The target is an SCP-2 sterol transfer family protein from Butyrivibrio sp. CB08.

Target sequence: MKRDAVVTKVRKLAEKADVSNVDFLAVQVNLTDQDPGVFYVEVKDHKINVEPYDYHDRNCAISIKSDDFIKLISGKLDPVAAFTIGKLKVDGDIGKALEFSKLLK

Starting nanobody, numbered sequentially along the chain: QVQLQESGGGLVQAGGSLRLSCAASGTGYRFYFMGWYRQAPGKEREFVATISSGGSTEYADSVKGRFTISRDNAKNTVYLQMNSLKPEDTAVYYCAVIASNIYVPNDYNSYWGQGTQVTVSS

Predicted structure:
């Protein structure tokens, strides 16, 4: 799935996510099979922003294939299993990456 | 430095039960998640079950209601109770953990056991 289609899907899921208890969360997503493949998801002031740009003050960066990312956010791929088997790579705070994967589920 | 020792595999008739165990050790390591994965001949390794240090569990759909994961945090040991076994459950079962060195920030890695064979005959 192309990056822009993924961003559109994430934005739709973000409209329904409950972030009332989320203080700050910033995740850079790298879709390793796409070019362009980069976007970020930020929770700030209890609002979710999804943009196709770099974000350098992030809690973590995740790297994953686009189809696996769709499975992850749809609840068809367990994030702990994905990390363990090497489908999901995390640079930085793994706790924030797992929080992110549960947020849009 | 992290070592995983699996036990409990074997041959069992369909409908039978087995209990797998995996003891994790490693000075200076904290074990966040412990889990079971399996690989049948000619297939990719697949997720079976995982359990957090707090006891939160997840299961593959194919094993829900038949398999139960548990852990003993004092022994750093994870268990898989496998009931109502089917020939399709035949595989090498691997223990895996997500752990970090407590002195290195954000040093999370996965560590794997050697695997134990489970064979379910019809």
């Amino acid at each position: 799935m192309k990056r822009d289609a993924v961003v559109t899907k994430v934005r739709k899921l973000a409209e329904k996510a409950d972030v009332s208890n989320v203080d700050f969360l910033a995740v850079q997503v790298n879709l390793t099979d796409q070019d362009p493949g980069v976007f970020y998801v930020e929770v700030k002031d209890h609002k979710i922003n999804v943009e196709p740009y770099d974000y350098h003050d992030r809690n973590c960066a995740i790297s994953i294939k686009s189809d696996d990312f769709i499975k992850l956010i749809s609840g068809k791929l367990d994030p702990v299993a994905a990390f363990t088997i090497g489908k999901l790579k995390v640079d930085g705070d793994i706790g924030k990456a797992l929080e992110f994967s549960k947020l849009l589920k | 430095q992290v070592q995983l020792q699996e036990s409990g595999g074997g041959l069992v008739q369909a409908g039978g039960s087995l209990r797998l165990s995996c003891a994790a050790s490693g000075t200076g390591y904290r074990f966040y998640f412990m889990g079971w994965y399996r690989q049948a001949p000619g297939k990719e390794r697949e997720f079976v079950a995982t359990i957090s240090s707090g006891g939160s569990t997840e299961y593959a759909d194919s094993v829900k209601g038949r398999f139960t994961i548990s852990r003993d945090n004092a022994k750093n040991t994870v268990y898989l109770q496998m009931n109502s076994l089917k020939p399709e459950d035949t595989a090498v079962y691997y223990c895996a953990v997500i752990a970090s060195n407590i002195y290195v920030p954000n040093d999370y890695n996965s560590y794997w056991g050697q695997g134990t064979q489970v064979t379910v005959s019809s």

Every structure and every effect on binding here is a computational prediction, not a measurement.

The first variant changes the binder's Glu58 to Tyr, Ile98 to Leu and Asn106 to Gly. Glu58, in CDR2, lies near the target's similarly charged Asp78, while Ile98 and Asn106, in CDR3, rest against target Phe83 and Gly92. The substitutions are predicted to compromise affinity severely. No reliable binding pose emerges to show which is responsible, and the starting design remains the running best.

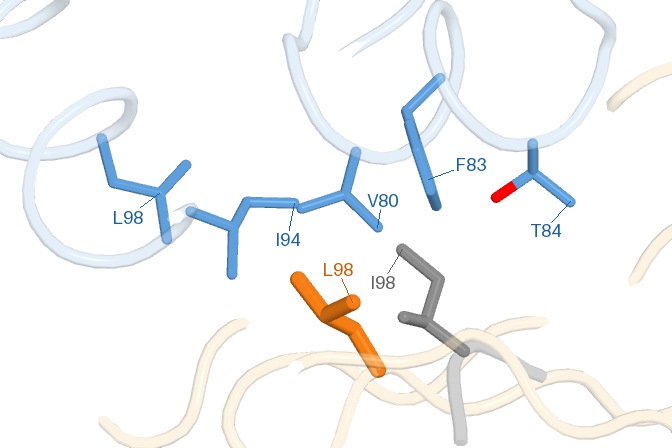
Binder Ile98 to Leu near target Val80, Phe83 and Ile94, with the old side chain gray, the new one orange and target residues blue. Throughout, dashed lines are the polar contacts of just the one model drawn; a bond that most other predictions lack is treated as absent in the text.

Next come Asn106 to Tyr, at the contact with target Gly92, and Asn109 to Met, at a CDR3 position that grazes target Phe83. This variant is expected to bind about as tightly as the running best and is not kept. Tyr106 also reaches target Asp93, and Met109 stays marginal, suggesting that both positions tolerate extra bulk.

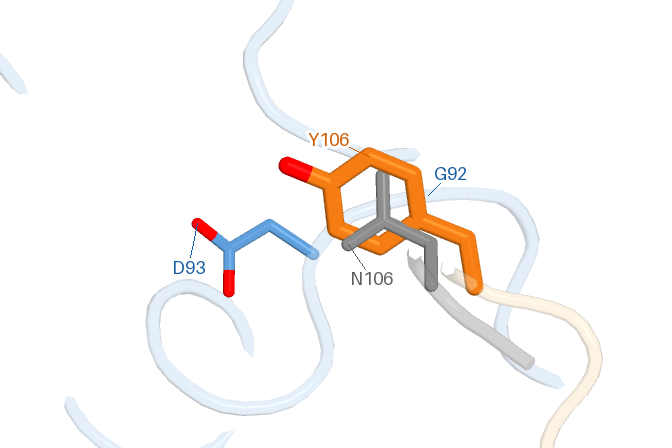
Asn106 to Tyr beside target Gly92 and Asp93.

Ile98 to Arg, Asn106 to Ser and Tyr108 to Leu alter the CDR3 contacts with target Phe83, Gly92 and Ile94, respectively. Under these substitutions, predicted binding is much worse. The binder cannot be placed with confidence; one possible cause is the cost of burying arginine's charge against a nonpolar surface.

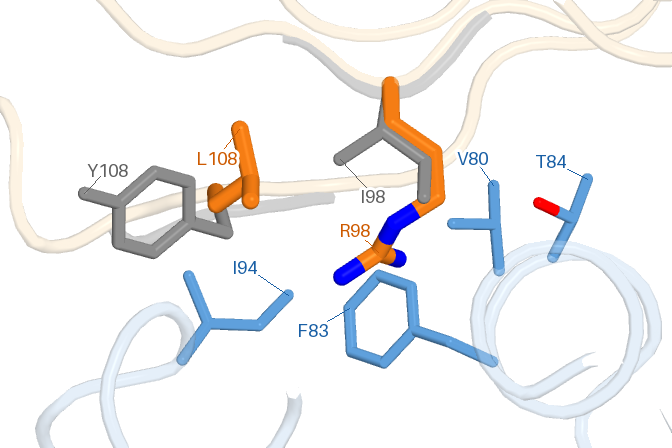
Ile98 to Arg and Tyr108 to Leu, overlaid on the earlier pose near target Phe83 and Ile94.

Another variant combines Ile98 to Gln, Asn106 to Ala and Asn109 to Tyr, where the old residues face target Phe83 and Gly92. The combination sharply reduces computed affinity. There is no dependable pose, but polar glutamine may be a poor partner for the Phe83 ring.

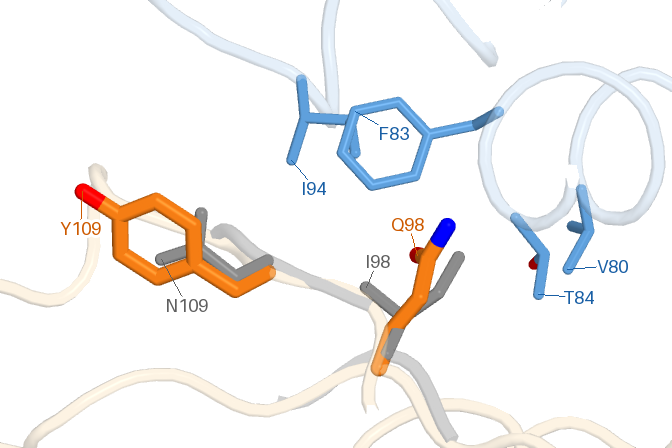
Ile98 to Gln and Asn109 to Tyr, overlaid on the earlier pose near target Phe83 and Thr84.

Glu58 to His replaces the acid beside target Asp78, and Asn106 to Lys replaces the amide against target Gly92. This variant is predicted to bind less tightly than the running best. His58 lies against Asp78, while Lys106 only brushes Gly92, so looser packing there may outweigh any relief of charge repulsion.

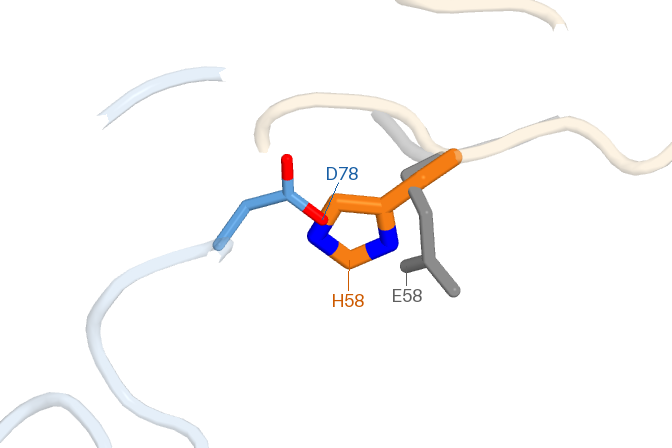
Glu58 to His beside target Asp78.

The next substitutions are Tyr32 to Glu in CDR1, with Val104 to Ile and Tyr108 to Asn in CDR3. Of the old residues, only Tyr108 steadily touches the target, at Ile94. Modelled binding is better, and all three enter the running best. Asn108 still meets Ile94, and the other two make no lasting contact, so the contacts do not explain the gain.

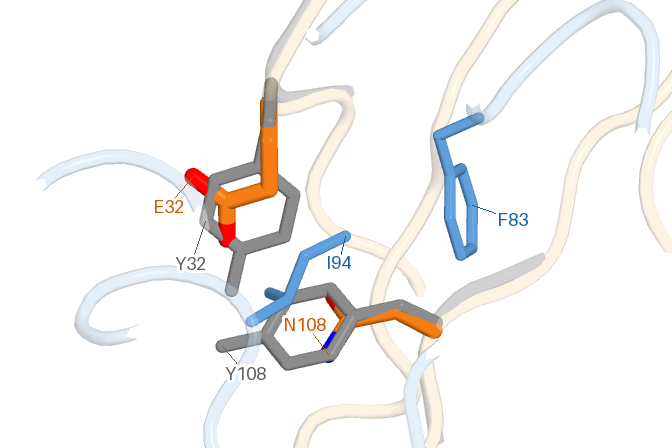
Tyr108 to Asn and Tyr32 to Glu, with target Phe83 and Ile94.

On this background, Glu58 to Tyr and Asn108 to Tyr change the contacts with target Asp78 and Ile94, while Ser110 to Ala removes a CDR3 hydroxyl at a position hydrogen-bonded to the backbone of target Thr84. The substitutions compromise predicted affinity. Tyr58 scarcely reaches Asp78, Tyr108 meets Ile94, and Ala110 touches Thr84 without the bond. Losing that bond or restoring the larger residue at 108 could account for the decline.

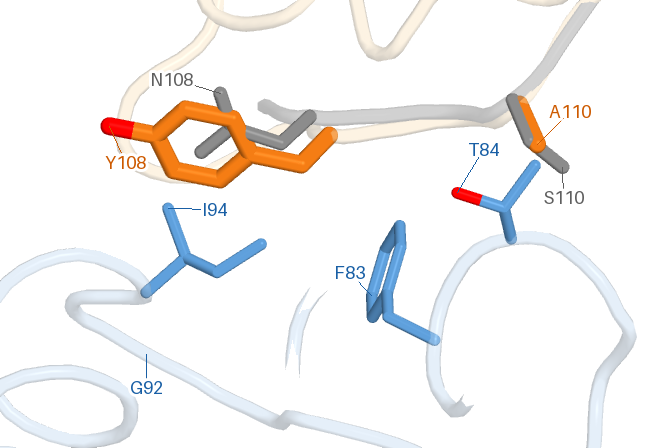
Asn108 to Tyr and Ser110 to Ala near target Thr84 and Ile94.

Phe33 to Pro is paired with Ser110 to Asp. Phe33, in CDR1, sits against the target's Val80 and Leu98, and Ser110 bonds to target Thr84. This variant is expected to bind far less tightly than the running best, and it has no credible pose. Proline removes an aromatic surface and may distort the loop, while aspartate cannot donate a side-chain hydrogen bond as serine can.

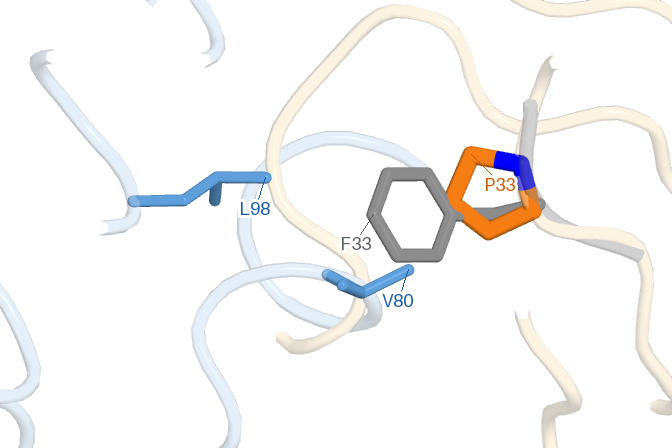
Phe33 to Pro, overlaid on the earlier pose near target Val80 and Leu98.

Phe33 to Met and Ile98 to Leu exchange one nonpolar residue for another at the binder's contacts with target Val80, Leu98 and Phe83. Under this pair, computed binding is much worse. With the pose uncertain, a tentative reading is that this patch needs particular shapes as well as hydrophobicity.

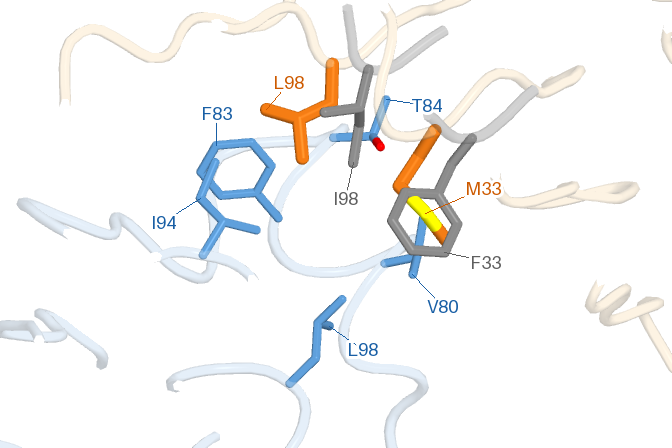
Binder Ile98 to Leu and Phe33 to Met near target Val80, Phe83 and Leu98.

Ile98 to Glu, Asn109 to Asp and Ser110 to Asn rework the CDR3 residues facing target Phe83 and Thr84. The substitutions greatly weaken predicted affinity. No trustworthy pose results, perhaps because the new acids would have to shed water beside an aromatic ring.

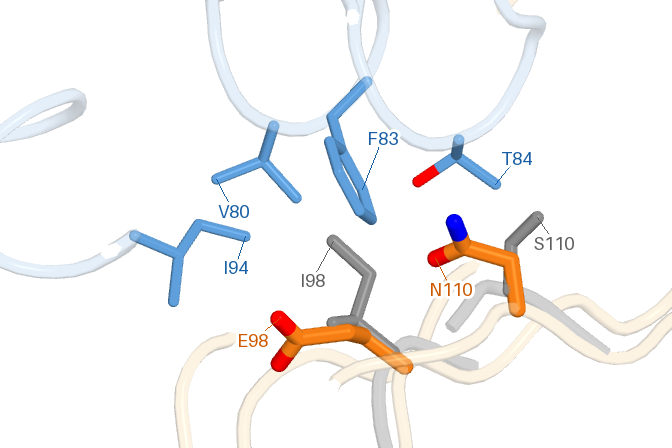
Ser110 to Asn and Ile98 to Glu, overlaid on the earlier pose near target Phe83 and Thr84.

Glu58 to Tyr and Ile98 to Leu, opposite target Asp78 and Phe83, now appear with Asn106 intact. The variant is modelled to bind far less tightly than the running best, with no reliable pose. An earlier Tyr58 variant that retains Ile98 does hold a pose, which casts suspicion on leucine without isolating it.

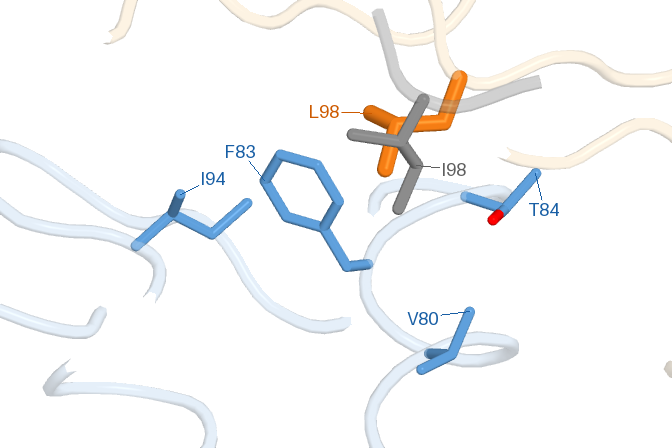
Binder Ile98 to Leu near target Val80 and Phe83.

Phe33 to Val shrinks the residue against target Val80 and Leu98, and Asn108 to Leu changes the one against target Ile94. Predicted binding is much worse. The binder's placement is unresolved, though valine may be too short to fill the space the ring occupies.

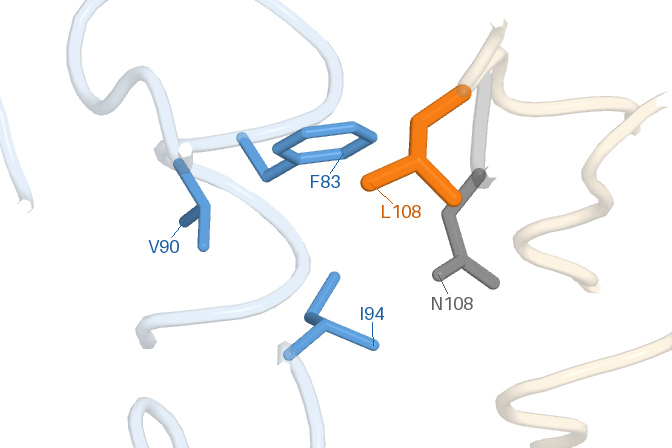
Asn108 to Leu near target Phe83, Val90 and Ile94.

In CDR2, Thr50 to Trp accompanies Glu58 to Arg. Thr50 touches target Val80, and Glu58 presses its negative charge close to target Asp78. The substitutions boost predicted affinity, and both join the running best. Trp50 covers Val80 and Asp78 and hydrogen-bonds to the latter, while Arg58 forms a salt bridge with the same aspartate. Broader packing and a switch from repulsion to attraction plausibly help, although their shares cannot be separated.

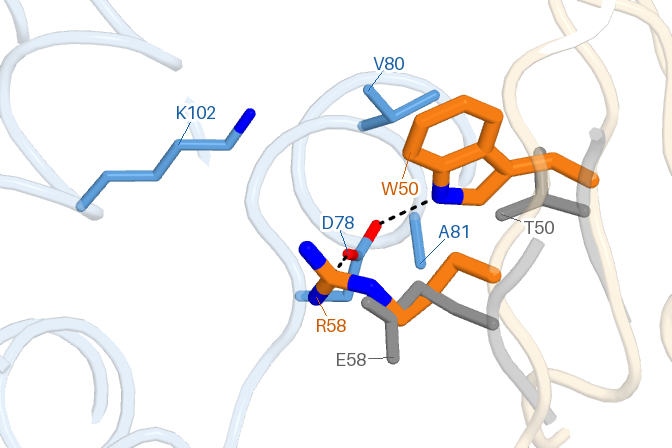
Thr50 to Trp and Glu58 to Arg near target Asp78 and Val80.

Asn106 to Arg, Asn109 to Asp and Ser110 to Tyr alter the residues facing target Gly92, Phe83 and Thr84. This variant is expected to bind less tightly than the running best. It adopts a different pose, with Arg106 against target Asp78, Asp109 salt-bridged to target Lys102, and Tyr110 on target Gly95. These contacts apparently do not compensate for those given up, including serine's bond to Thr84.

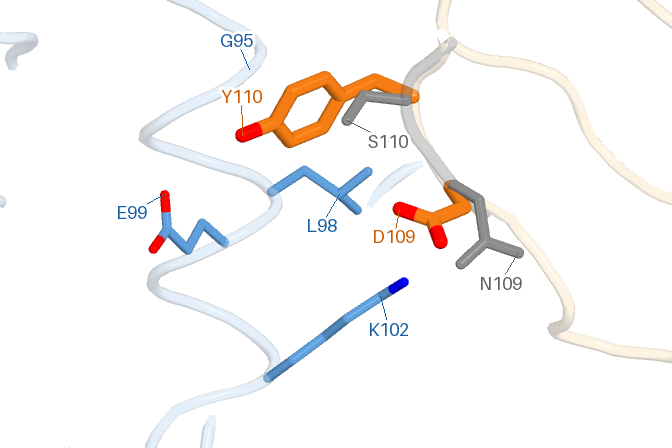
Ser110 to Tyr and Asn109 to Asp near target Gly95 and Lys102, with the old binder overlaid on the new pose.

Phe33 to Gln and Asn108 to Val change the residues that now touch target Val80 and Ile94. Under these substitutions, modelled binding is much worse. No convincing pose is found, but the result fits the other Phe33 replacements in suggesting a need for the ring.

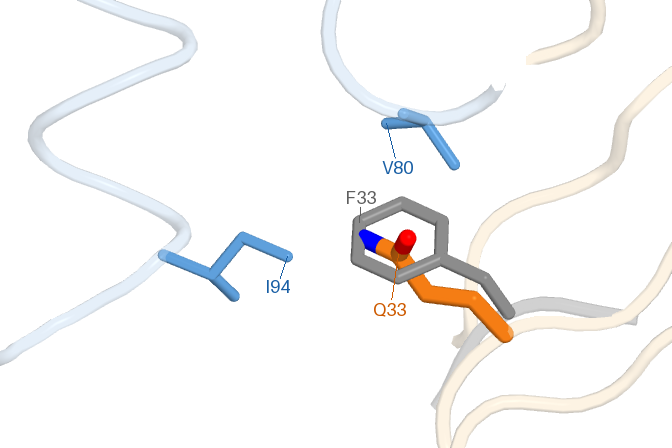
Phe33 to Gln, overlaid on the earlier pose near target Val80 and Ile94.

Trp50 to Ser and Arg58 to Asn replace the residues bonded to target Asp78, alongside Asn109 to Leu at the edge of target Phe83. The substitutions severely compromise computed affinity and leave the pose undetermined. The shorter, neutral residues at 50 and 58 probably cannot supply the same packing and charge pairing.

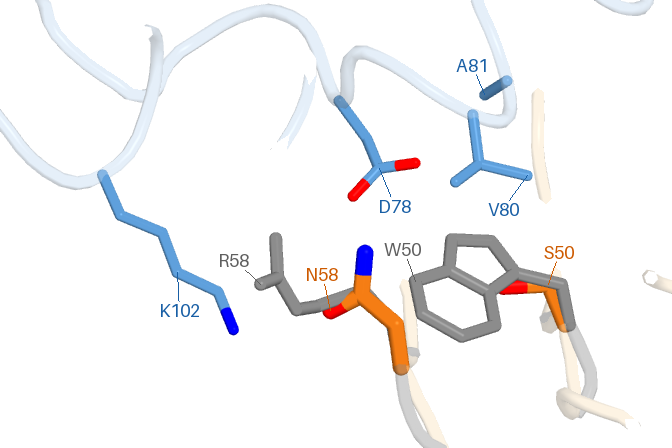
Trp50 to Ser and Arg58 to Asn, overlaid on the earlier pose near target Asp78 and Val80.

Trp50 to Thr, Ile98 to Leu and Ser110 to Pro span the contacts with target Asp78, Val80, Phe83 and Thr84. This variant is predicted to bind far less tightly than the running best. Without a dependable pose the cause is unclear, though threonine gives up the indole ring and proline lacks serine's hydrogen-bond donors.

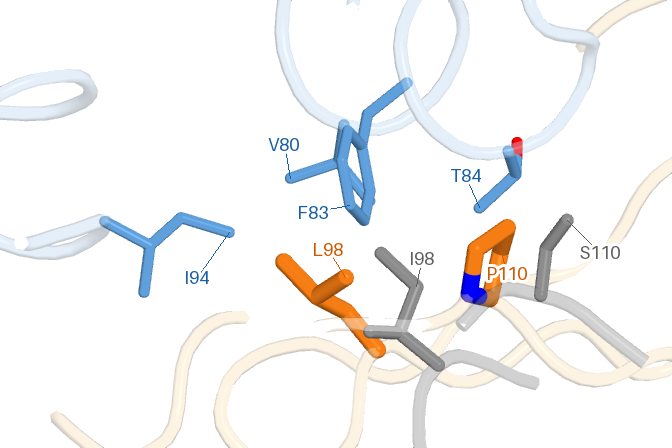
Binder Ile98 to Leu and Ser110 to Pro near target Phe83 and Thr84.

Arg58 to Tyr changes the salt-bridge partner of target Asp78, and Ile98 to Leu changes the residue against target Phe83. Predicted binding is much worse. Tyr58 touches Asp78 without pairing charges, and the new leucine meets target Phe83 and Ile94. Elsewhere, framework Tyr37 loses its hydrogen bond to target Thr84 and its contact with target Ile85, suggesting that local changes can unsettle other parts of the interface.

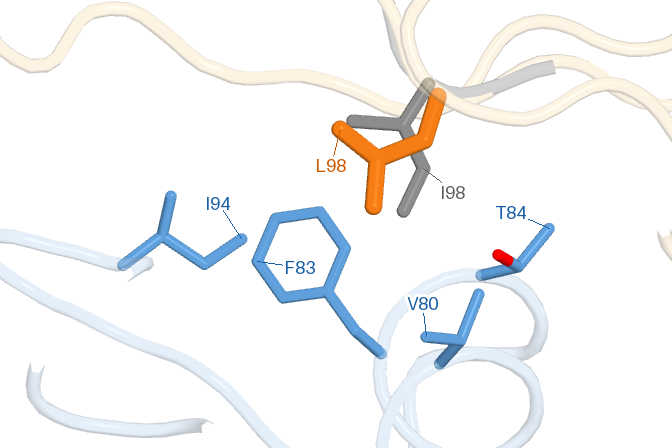
Binder Ile98 to Leu near target Phe83, Thr84 and Ile94.

The best design overall carries Tyr32 to Glu, Thr50 to Trp, Glu58 to Arg, Val104 to Ile and Tyr108 to Asn. It is predicted to bind far better than the start, with moderate confidence in its modelled interface.

Final sequence: QVQLQESGGGLVQAGGSLRLSCAASGTGYRFEFMGWYRQAPGKEREFVAWISSGGSTRYADSVKGRFTISRDNAKNTVYLQMNSLKPEDTAVYYCAVIASNIYIPNDNNSYWGQGTQVTVSS

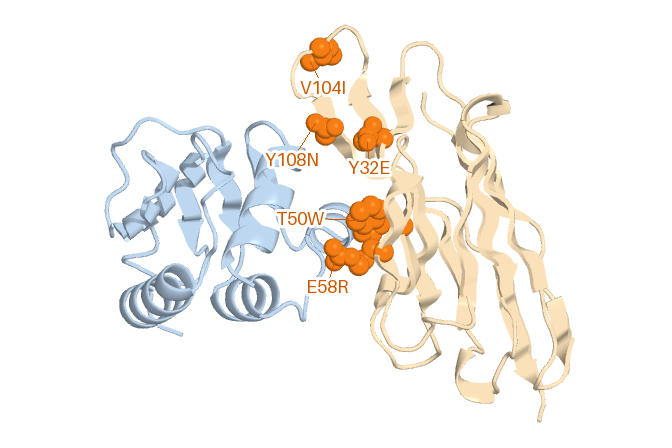
The final complex, with the target pale blue, the binder pale orange and side chains that differ from the start as orange spheres.

The predictions favor a binder that complements target Asp78 and fits closely over the neighboring helical surface. At Asp78, that means a large aromatic hydrogen-bond donor at binder position 50 together with a positive charge at 58. Over target Val80 and Phe83, they favor aromatic Phe33 and beta-branched Ile98. Every variant replacing either fares much worse, even with leucine at 98, although each also carries other substitutions.

Target Thr84 is held by hydrogen bonds from the small, polar Ser110 and from framework Tyr37 and Trp112. These two aromatics also cover target Ile85, while framework Phe47 lies over target Asp78 and Ala81. Asparagines at binder positions 106 and 108 serve against target Gly92 and Ile94, with some latitude at 106 and 109. The predictions argue against an acid facing Asp78, polar or charged residues at binder position 98, and giving up the Phe33 ring or the hydrogen bonds to Thr84.